# Side-chain changes in an antibody against a PAAR protein

The target was a PAAR repeat-containing protein from Burkholderiaceae, possibly a single domain of it. The site lay mostly on loops, with a short stretch of strand, and mixed aromatic, polar and acidic side chains.

Target sequence: MGAHIYEGDRTTARGTVADGINGTGYNGRRMGYIGAPVICPACGTTGTIGRNGERFEQMWYGKVPALEDDLCLCACNPKPRLLASQHEWTAE

Starting antibody Fv: VH: QVQLQESGPGLVKPSETLSLTCTVSGFSLSGYSWHWVRQAPGKGLEWLGVILYKGMWRYNTPFTSRLTISVDTSKNQFSLKLSSVTAADTAVYYCARSENKYIDHWGQGTLVTVSS VL: EIVLTQSPDFQSVTPKEKVTITCRASQSVRNNLHWYQQKPDQSPKLLIKHASTLASGIPSRFSGSGSGTDFTLTINSLEAEDAATYYCQQGGLLPGTFGQGTKLEIK

The predicted pose of the binder on its target:
């Protein structure tokens, strides 16, 4: 399935995931989650991570982990997609 | 033959840092997840956290402020530090390996007692 | 957090009897539910992986079943050496969790 997203991961519009789940870490960056802010330079707005399609979801540490290809819900049209910086840890 | 061996002090004073090392032999750290699990005397198993060889880590909620798991690939070791310990941290500490979400190898376990 | 609740907490059983231990997850773990045996003063040992797959070297009297939230470990004809504590575990979702354990004693 899709790789987990981390704080600092980019979007197809050069956006940056700006928050993560406490209790996780990778090179000083936390795991991203649905609803986390994404700073998008292409449209100049701060979006949030949104789901891309149907999937099996579970809440971890009170948040739903973001996955590769989830959407940046900013002012862009079409919505940018999240790009994973690692593929060692993936969703089931 | 994969073997995991915990080492470190068996007695730690309250408020100090519990520090353990797991030495892995017969296998590389690469491709696996490396866990710490503890068991207080007479109690059940409590998962503490996990680290992948590249440094991705996740800690159980009660430990997020006190726990550090790190890896040293040059020594084929991974380690545990648990700060500000109390008597409640007295337990047998196990290191363990997993690949497909199950633990397939456990260390021997080492008892750590927190006492003055 | 996924809570794994085992039943029973304790059971005293006669050799040769069939023993059933259950594990209920607070949300679906699909087939990522695993069983471990821990004998007194020993490290845990993997019995069953992925709900139903017997680990290498484990006697065929052990079996597992279930998916989603409800899982069962069965010991078909109990042997004296099966006196131990049994734990279910999931590690596919964070934080990883264990059930509280089921202690089996032999009468």
């Amino acid at each position: 399935m899709g790789a987990h997203i981390y704080e600092g991961d980019r979007t197809t519009a050069r956006g940056t995931v700006a928050d993560g789940i406490n209790g996780t870490g990778y090179n000083g960056r936390r795991m991203g989650y649905i609803g986390a802010p994404v700073i998008c330079p292409a449209c100049g707005t701060t979006g949030t991570i949104g789901r891309n399609g149907e999937r099996f979801e579970q809440m971890w540490y009170g948040k739903v982990p973001a996955l590769e290809d989830d959407l940046c819900l900013c002012a862009c049209n079409p919505k940018p997609r999240l790009l994973a910086s690692q593929h060692e840890w993936t969703a089931e | 033959q994969v073997q995991l061996q915990e080492s470190g002090p068996g007695l730690v004073k309250p408020s100090e840092t519990l520090s353990l090392t797991c030495t892995v032999s017969g296998f590389s750290l690469s491709g696996y997840s490396w866990h710490w699990v503890r068991q207080a005397p007479g109690k059940g198993l409590e998962w503490l956290g996990v680290i992948l060889y590249k440094g991705m880590w996740r800690y159980n909620t009660p430990f997020t402020s006190r726990l550090t798991i790190s890896v040293d690939t040059s020594k084929n070791q991974f380690s545990l530090k648990l700060s500000s310990v109390t008597a409640a941290d007295t337990a047998v500490y196990y290191c363990a390996r997993s690949e497909n979400k199950y633990i397939d190898h456990w260390g021997q376990g080492t008892l750590v007692t927190v006492s003055s | 957090e996924i809570v794994l609740t085992q039943s029973p907490d304790f059971q005293s059983v006669t050799p040769k009897e069939k023993v059933t231990i259950t594990c209920r997850a607070s949300q679906s773990v699909r087939n990522n539910l695993h069983w471990y045996q821990q004998k007194p003063d020993q490290s845990p040992k993997l019995l069953i992986k992925h709900a139903s797959t017997l680990a290498s070297g484990i006697p065929s009297r052990f079996s597992g079943s279930g998916s989603g939230t409800d899982f069962t470990l069965t010991i078909n004809s109990l042997e004296a050496e099966d006196a131990a504590t049994y734990y279910c575990q999931q590690g596919g979702l964070l934080p990883g969790t264990f059930g509280q354990g089921t202690k089996l004693e032999i009468k």

Every structure and binding effect described here was computed, not measured. Residues are numbered sequentially along each chain, and antibody residues are labelled heavy or light. Each design was compared with the baseline, the best design up to that point.

## Heavy chain: K to S at position 101

Changing K to S at heavy position 101 decreased predicted affinity. The lysine, in CDR-H3, had rested against target E92. The serine design could not be placed reliably, so its contacts are unknown, but a short, neutral side chain plausibly lacked the reach and charge to suit that glutamate.

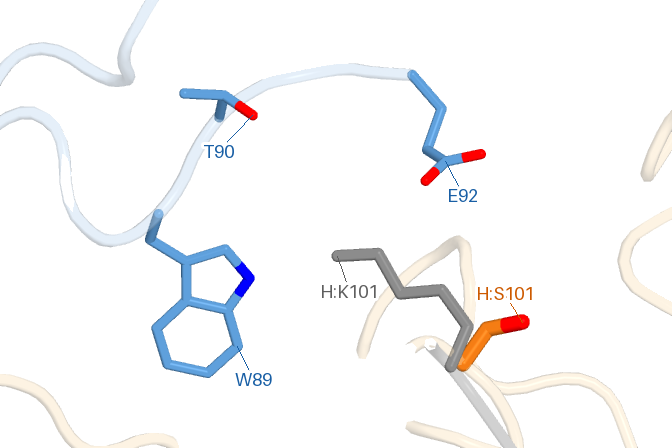
Heavy K to S at position 101, overlaid on the baseline pose, with the old side chain gray, the new one orange, and target W89, T90 and E92 blue. Throughout, dashed lines are the polar contacts of just the one model drawn; the text counts only contacts that most of the models share.

## Heavy chain: W to T at position 57

With W to T at heavy position 57, the design came out far behind in the prediction. This CDR-H2 tryptophan had lain along target G23, T24 and G25, making a backbone-to-backbone hydrogen bond with G25. Threonine yielded no dependable model of the complex. Glycines leave the backbone exposed, and a broad ring probably covered it better than a small, branched side chain could.

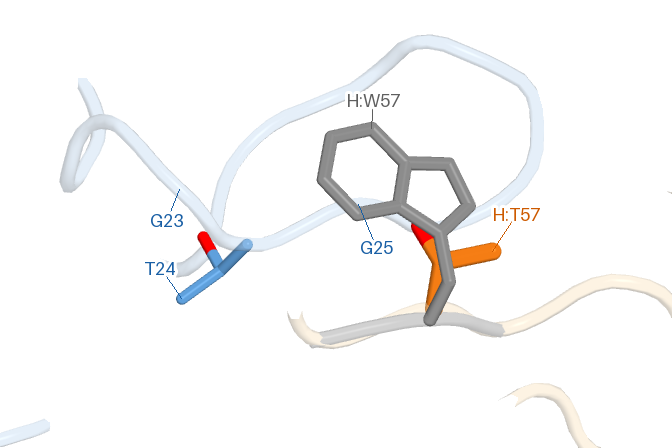
Heavy W to T at position 57, beside target G23, T24 and G25.

## Light chain: L to V at position 93

Predicted affinity held about steady after L to V at light position 93, and leucine stayed. Both side chains met target Q58 from CDR-L3, suggesting that this contact did not need leucine's extra length.

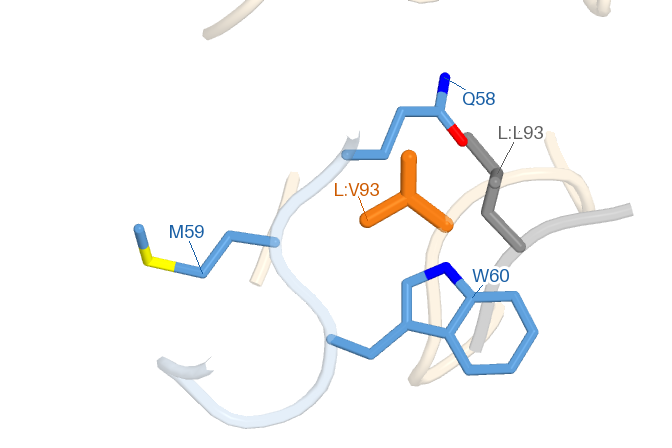
Light L to V at position 93, near target Q58, M59 and W60.

## Heavy chain: L to E at position 52

The change from L to E at heavy position 52 came out roughly level in the prediction and was not kept. Leucine, in CDR-H2, had contacted target E88 and W89, whereas glutamate only grazed W89.

The antibody also shifted. Heavy V50 lost target W89, and heavy M56 lost target Y26 and Q86. Meanwhile, heavy W57 gained a backbone hydrogen bond to target T24, and heavy T64 reached target N22. These gains and losses may have cancelled out.

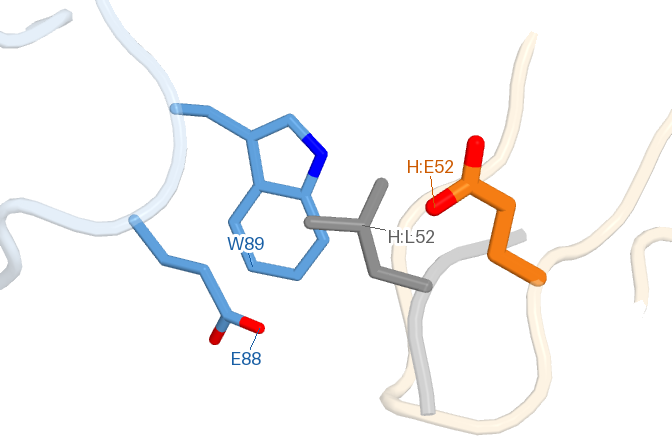
Heavy L to E at position 52, with target E88 and W89.

## Heavy chain: Y to I at position 53

Y to I at heavy position 53 made little difference to predicted affinity, so the baseline stood. The CDR-H2 tyrosine had only brushed target E88, and isoleucine found no consistent partner, so little direct contact was at stake. Again, heavy W57 gained a backbone hydrogen bond to target T24, while heavy V50 lost target W89 and heavy M56 lost target Y26 and Q86.

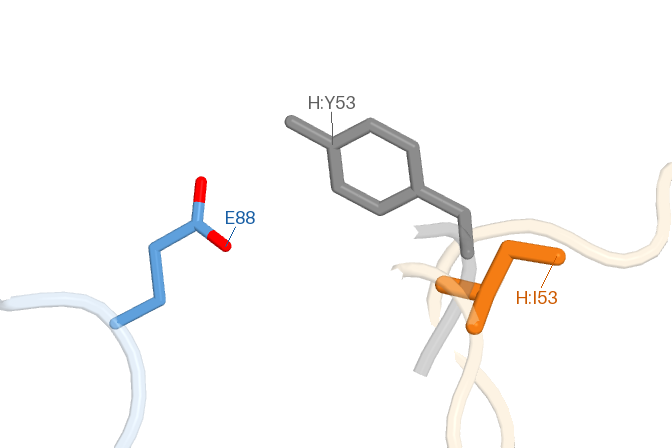
Heavy Y to I at position 53, with target E88.

## Light chain: G to E at position 92

Predicted affinity decreased with G to E at light position 92. The CDR-L3 glycine had made only glancing contact with target W60, and the new complex was too uncertain to interpret. Glutamate might have crowded the loop or brought an unwelcome charge to a site that already carried acids.

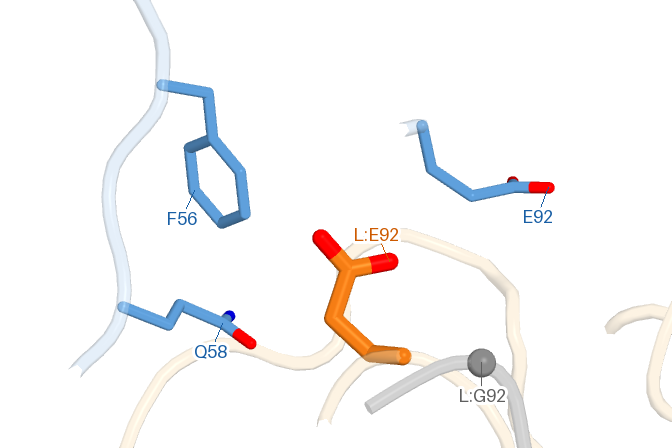
Light G to E at position 92, overlaid on the baseline pose, with target F56, Q58 and E92.

## Heavy chain: W to N at position 57

A large decrease in predicted affinity followed W to N at heavy position 57. Where tryptophan had covered target G23 through G25, asparagine gave no trustworthy placement. Two smaller polar residues had now fared alike, pointing to a need for the ring's broad surface. The starting antibody remained the baseline.

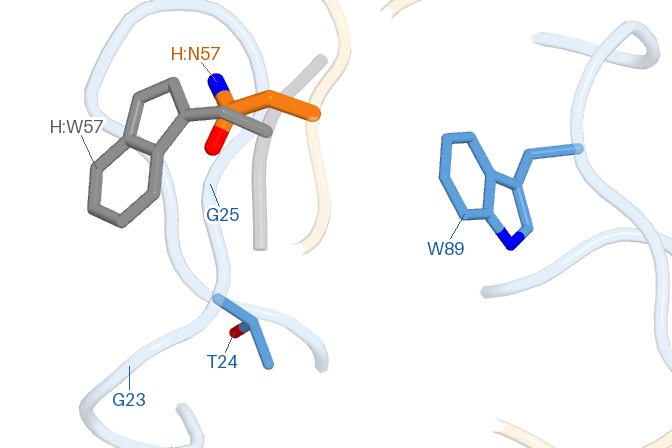
Heavy W to N at position 57, with target G23, T24, G25 and W89.

## Light chain: L to H at position 94

Changing L to H at light position 94 increased predicted affinity, and this design became the baseline. Leucine, in CDR-L3, had leaned on target W60 and Y61. Histidine kept W60 and traded Y61 for target Q58, to which it made a hydrogen bond. Elsewhere, heavy R58 lost contact with target M31. A ring that can both pack and hydrogen bond probably suited this mixed aromatic and polar patch.

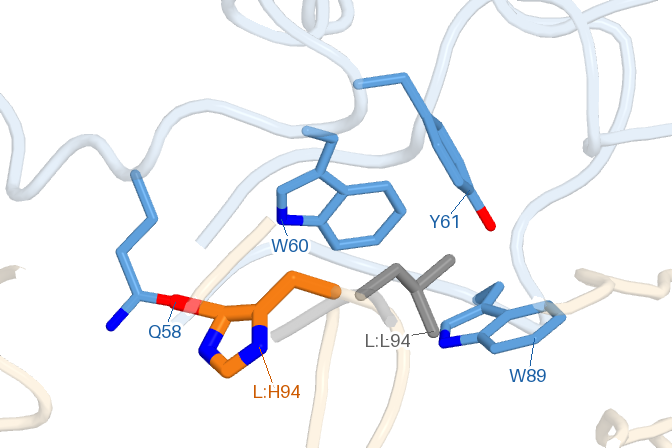
Light L to H at position 94, among target Q58, W60, Y61 and W89.

## Light chain: P to S at position 95

The design with P to S at light position 95 came out ahead in the prediction and was carried forward. Proline had sat against target W60 and Y61, while serine made no lasting contact, so its own contacts did not explain the gain. However, neighboring light H94 now reached target W89, and heavy Y53 formed a hydrogen bond with target E88. Removing proline's backbone constraint may have let CDR-L3 settle more favorably.

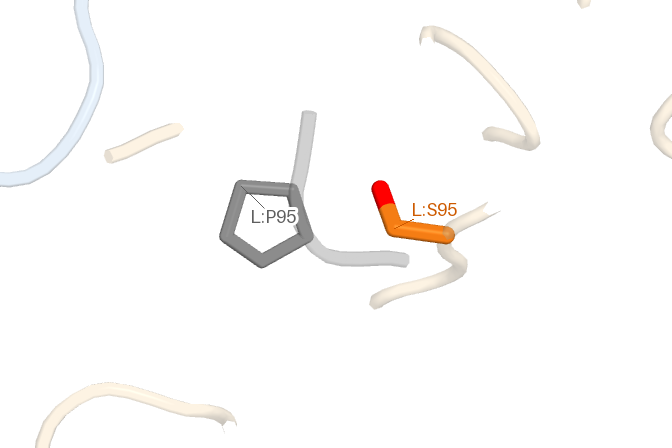
Light P to S at position 95, with the earlier antibody overlaid on the new pose and no target residue close enough to draw.

## Heavy chain: R to A at position 58

R to A at heavy position 58 increased predicted affinity and joined the baseline. This CDR-H2 arginine had pressed against target W60 and made a hydrogen bond to target Y61. Alanine merely skimmed target G23, T24 and W89, but light H94 picked up contact with target W60. Fitting a long, charged side chain among these aromatics may have cost more than its hydrogen bond returned.

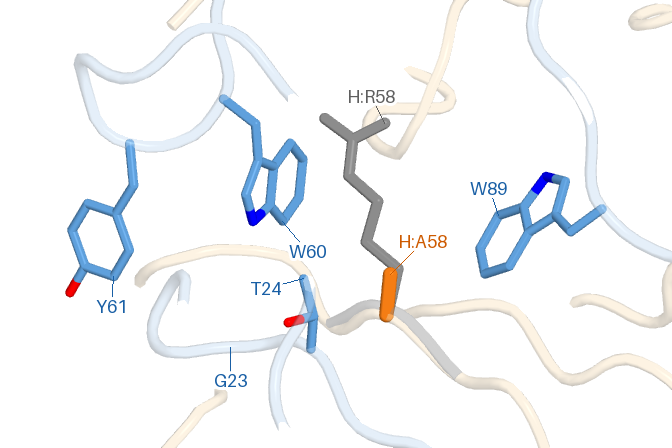
Heavy R to A at position 58, with target G23, T24, W60, Y61 and W89.

## Light chain: S to M at position 28

After S to M at light position 28, the prediction was essentially unchanged, and serine was retained. It had lain just within reach of target F56 and Q58. Methionine settled against F56 and made a backbone hydrogen bond to Q58, yet these extra CDR-L1 contacts brought no clear benefit.

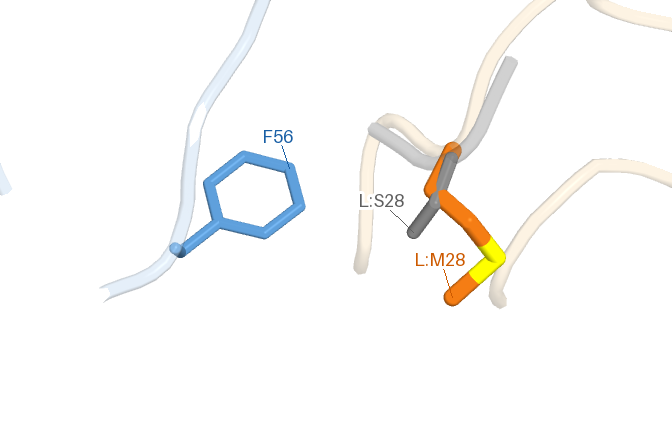
Light S to M at position 28, beside target F56.

## Heavy chain: M to E at position 56

M to E at heavy position 56 put the design behind in the prediction, so methionine stayed. From CDR-H2, it had contacted target Y6, Y26, Q86, E88 and W89. Glutamate kept the aromatic partners but placed its negative charge near target E88.

Repulsion and the loss of a hydrophobic side chain probably outweighed the new contacts with target E88: packing from heavy L52, and backbone hydrogen bonds from heavy Y53 and K54.

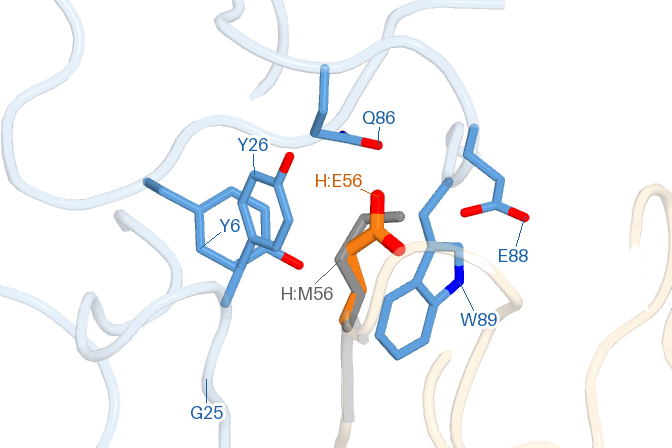
Heavy M to E at position 56, with target Y6, G25, Y26, Q86, E88 and W89.

## Heavy chain: L to N at position 52

Predicted affinity increased with L to N at heavy position 52, making this the new baseline. Both residues lay against target W89. Elsewhere, heavy M56 lost target Y6 and light H94 lost target W60, so the contacts offered no clear explanation. A compact, neutral, polar group may have suited this spot near target E88 better than either leucine or glutamate.

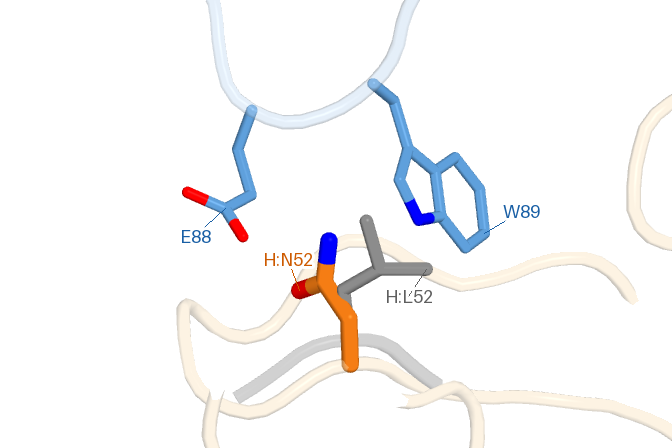
Heavy L to N at position 52, with target E88 and W89.

## Heavy chain: A to Q at position 58

With A to Q at heavy position 58, predicted affinity decreased sharply, and alanine was kept. In this baseline, alanine nestled against target W60. Glutamine instead contacted target T24, Y61 and W89, with a hydrogen bond to Y61. Heavy K54 also gained a salt bridge with target E88, and heavy W57 gained hydrogen bonds to target T24 and G25.

These added contacts did not account for the result. Both glutamine and arginine bonded to target Y61 and both trailed alanine, suggesting that long polar side chains were costly to accommodate here.

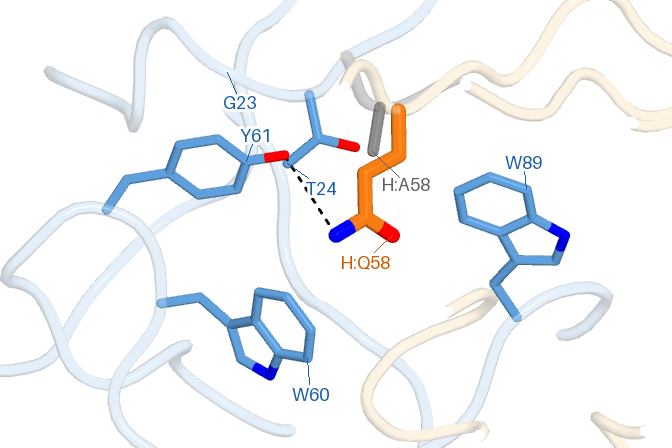
Heavy A to Q at position 58, with target G23, T24, W60, Y61 and W89.

## Light chain: S to F at position 95

S to F at light position 95 roughly tied with the baseline in the prediction and was set aside. By now serine touched target W60. Phenylalanine had no stable target contact, and light L93 lost its contact with target W60. That such different residues fared alike suggested that the earlier gain here came from removing proline.

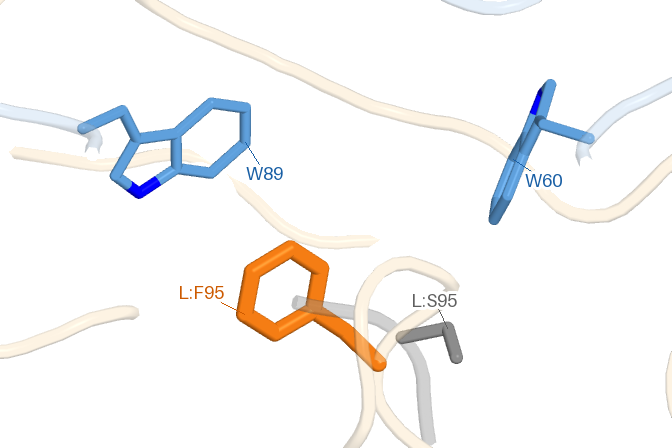
Light S to F at position 95, with target W60 and W89.

## Heavy chain: Y to H at position 53

Changing Y to H at heavy position 53 left predicted affinity about where it was, and tyrosine remained. Both rings rested on target E88, but only tyrosine made a hydrogen bond to it. As with isoleucine earlier, the position appeared tolerant.

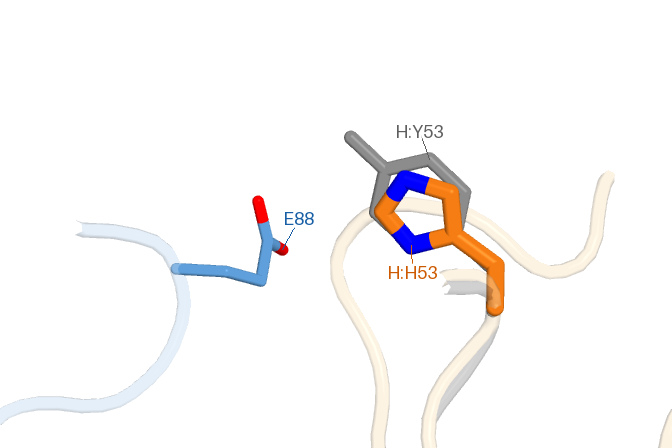
Heavy Y to H at position 53, beside target E88.

## The best design and what the target favored

The best design combined L to H at light position 94, P to S at light position 95, R to A at heavy position 58 and L to N at heavy position 52. It came out far ahead of the start in the prediction, with a confidently modelled interface.

Final sequence: VH: QVQLQESGPGLVKPSETLSLTCTVSGFSLSGYSWHWVRQAPGKGLEWLGVINYKGMWAYNTPFTSRLTISVDTSKNQFSLKLSSVTAADTAVYYCARSENKYIDHWGQGTLVTVSS VL: EIVLTQSPDFQSVTPKEKVTITCRASQSVRNNLHWYQQKPDQSPKLLIKHASTLASGIPSRFSGSGSGTDFTLTINSLEAEDAATYYCQQGGLHSGTFGQGTKLEIK

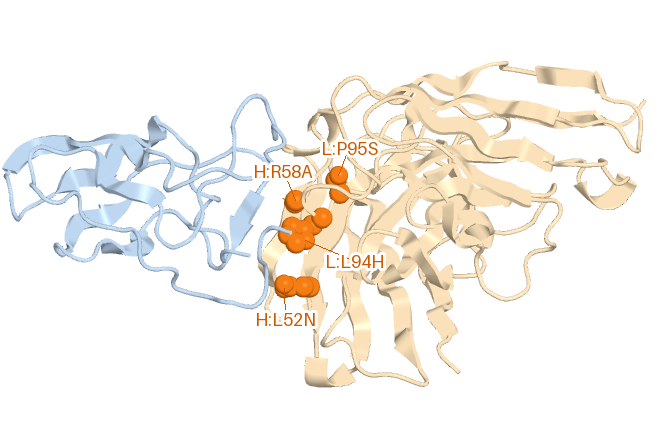
The whole final complex, with the target pale blue, the antibody pale orange and the side chains that differ from the start as orange spheres.

CDR-H2 carried much of the modelled interface. The predictions favored tryptophan at heavy 57 across target G23 to G25, where the backbones of heavy W57 and Y59 also made hydrogen bonds. Alongside it, they preferred hydrophobic methionine at heavy 56 against target Y26, Q86, E88 and W89, small alanine at heavy 58 beside target W60, and neutral, polar asparagine at heavy 52 against target W89.

In CDR-L3, they favored histidine at light 94, which ended up against target W89 with a hydrogen bond to target H4, and a residue other than proline at light 95. Target E92 was met by heavy K101, a salt bridge from light R30 and a hydrogen bond from light N32, though only the lysine was varied. Heavy 53, light 28 and light 93 tolerated the alternatives tried.

The predictions argued against small polar residues at heavy 57, long polar ones at heavy 58, glutamate at heavy 56 or light 92, and trading heavy K101 for serine. Extra contacts alone were a poor guide to predicted affinity.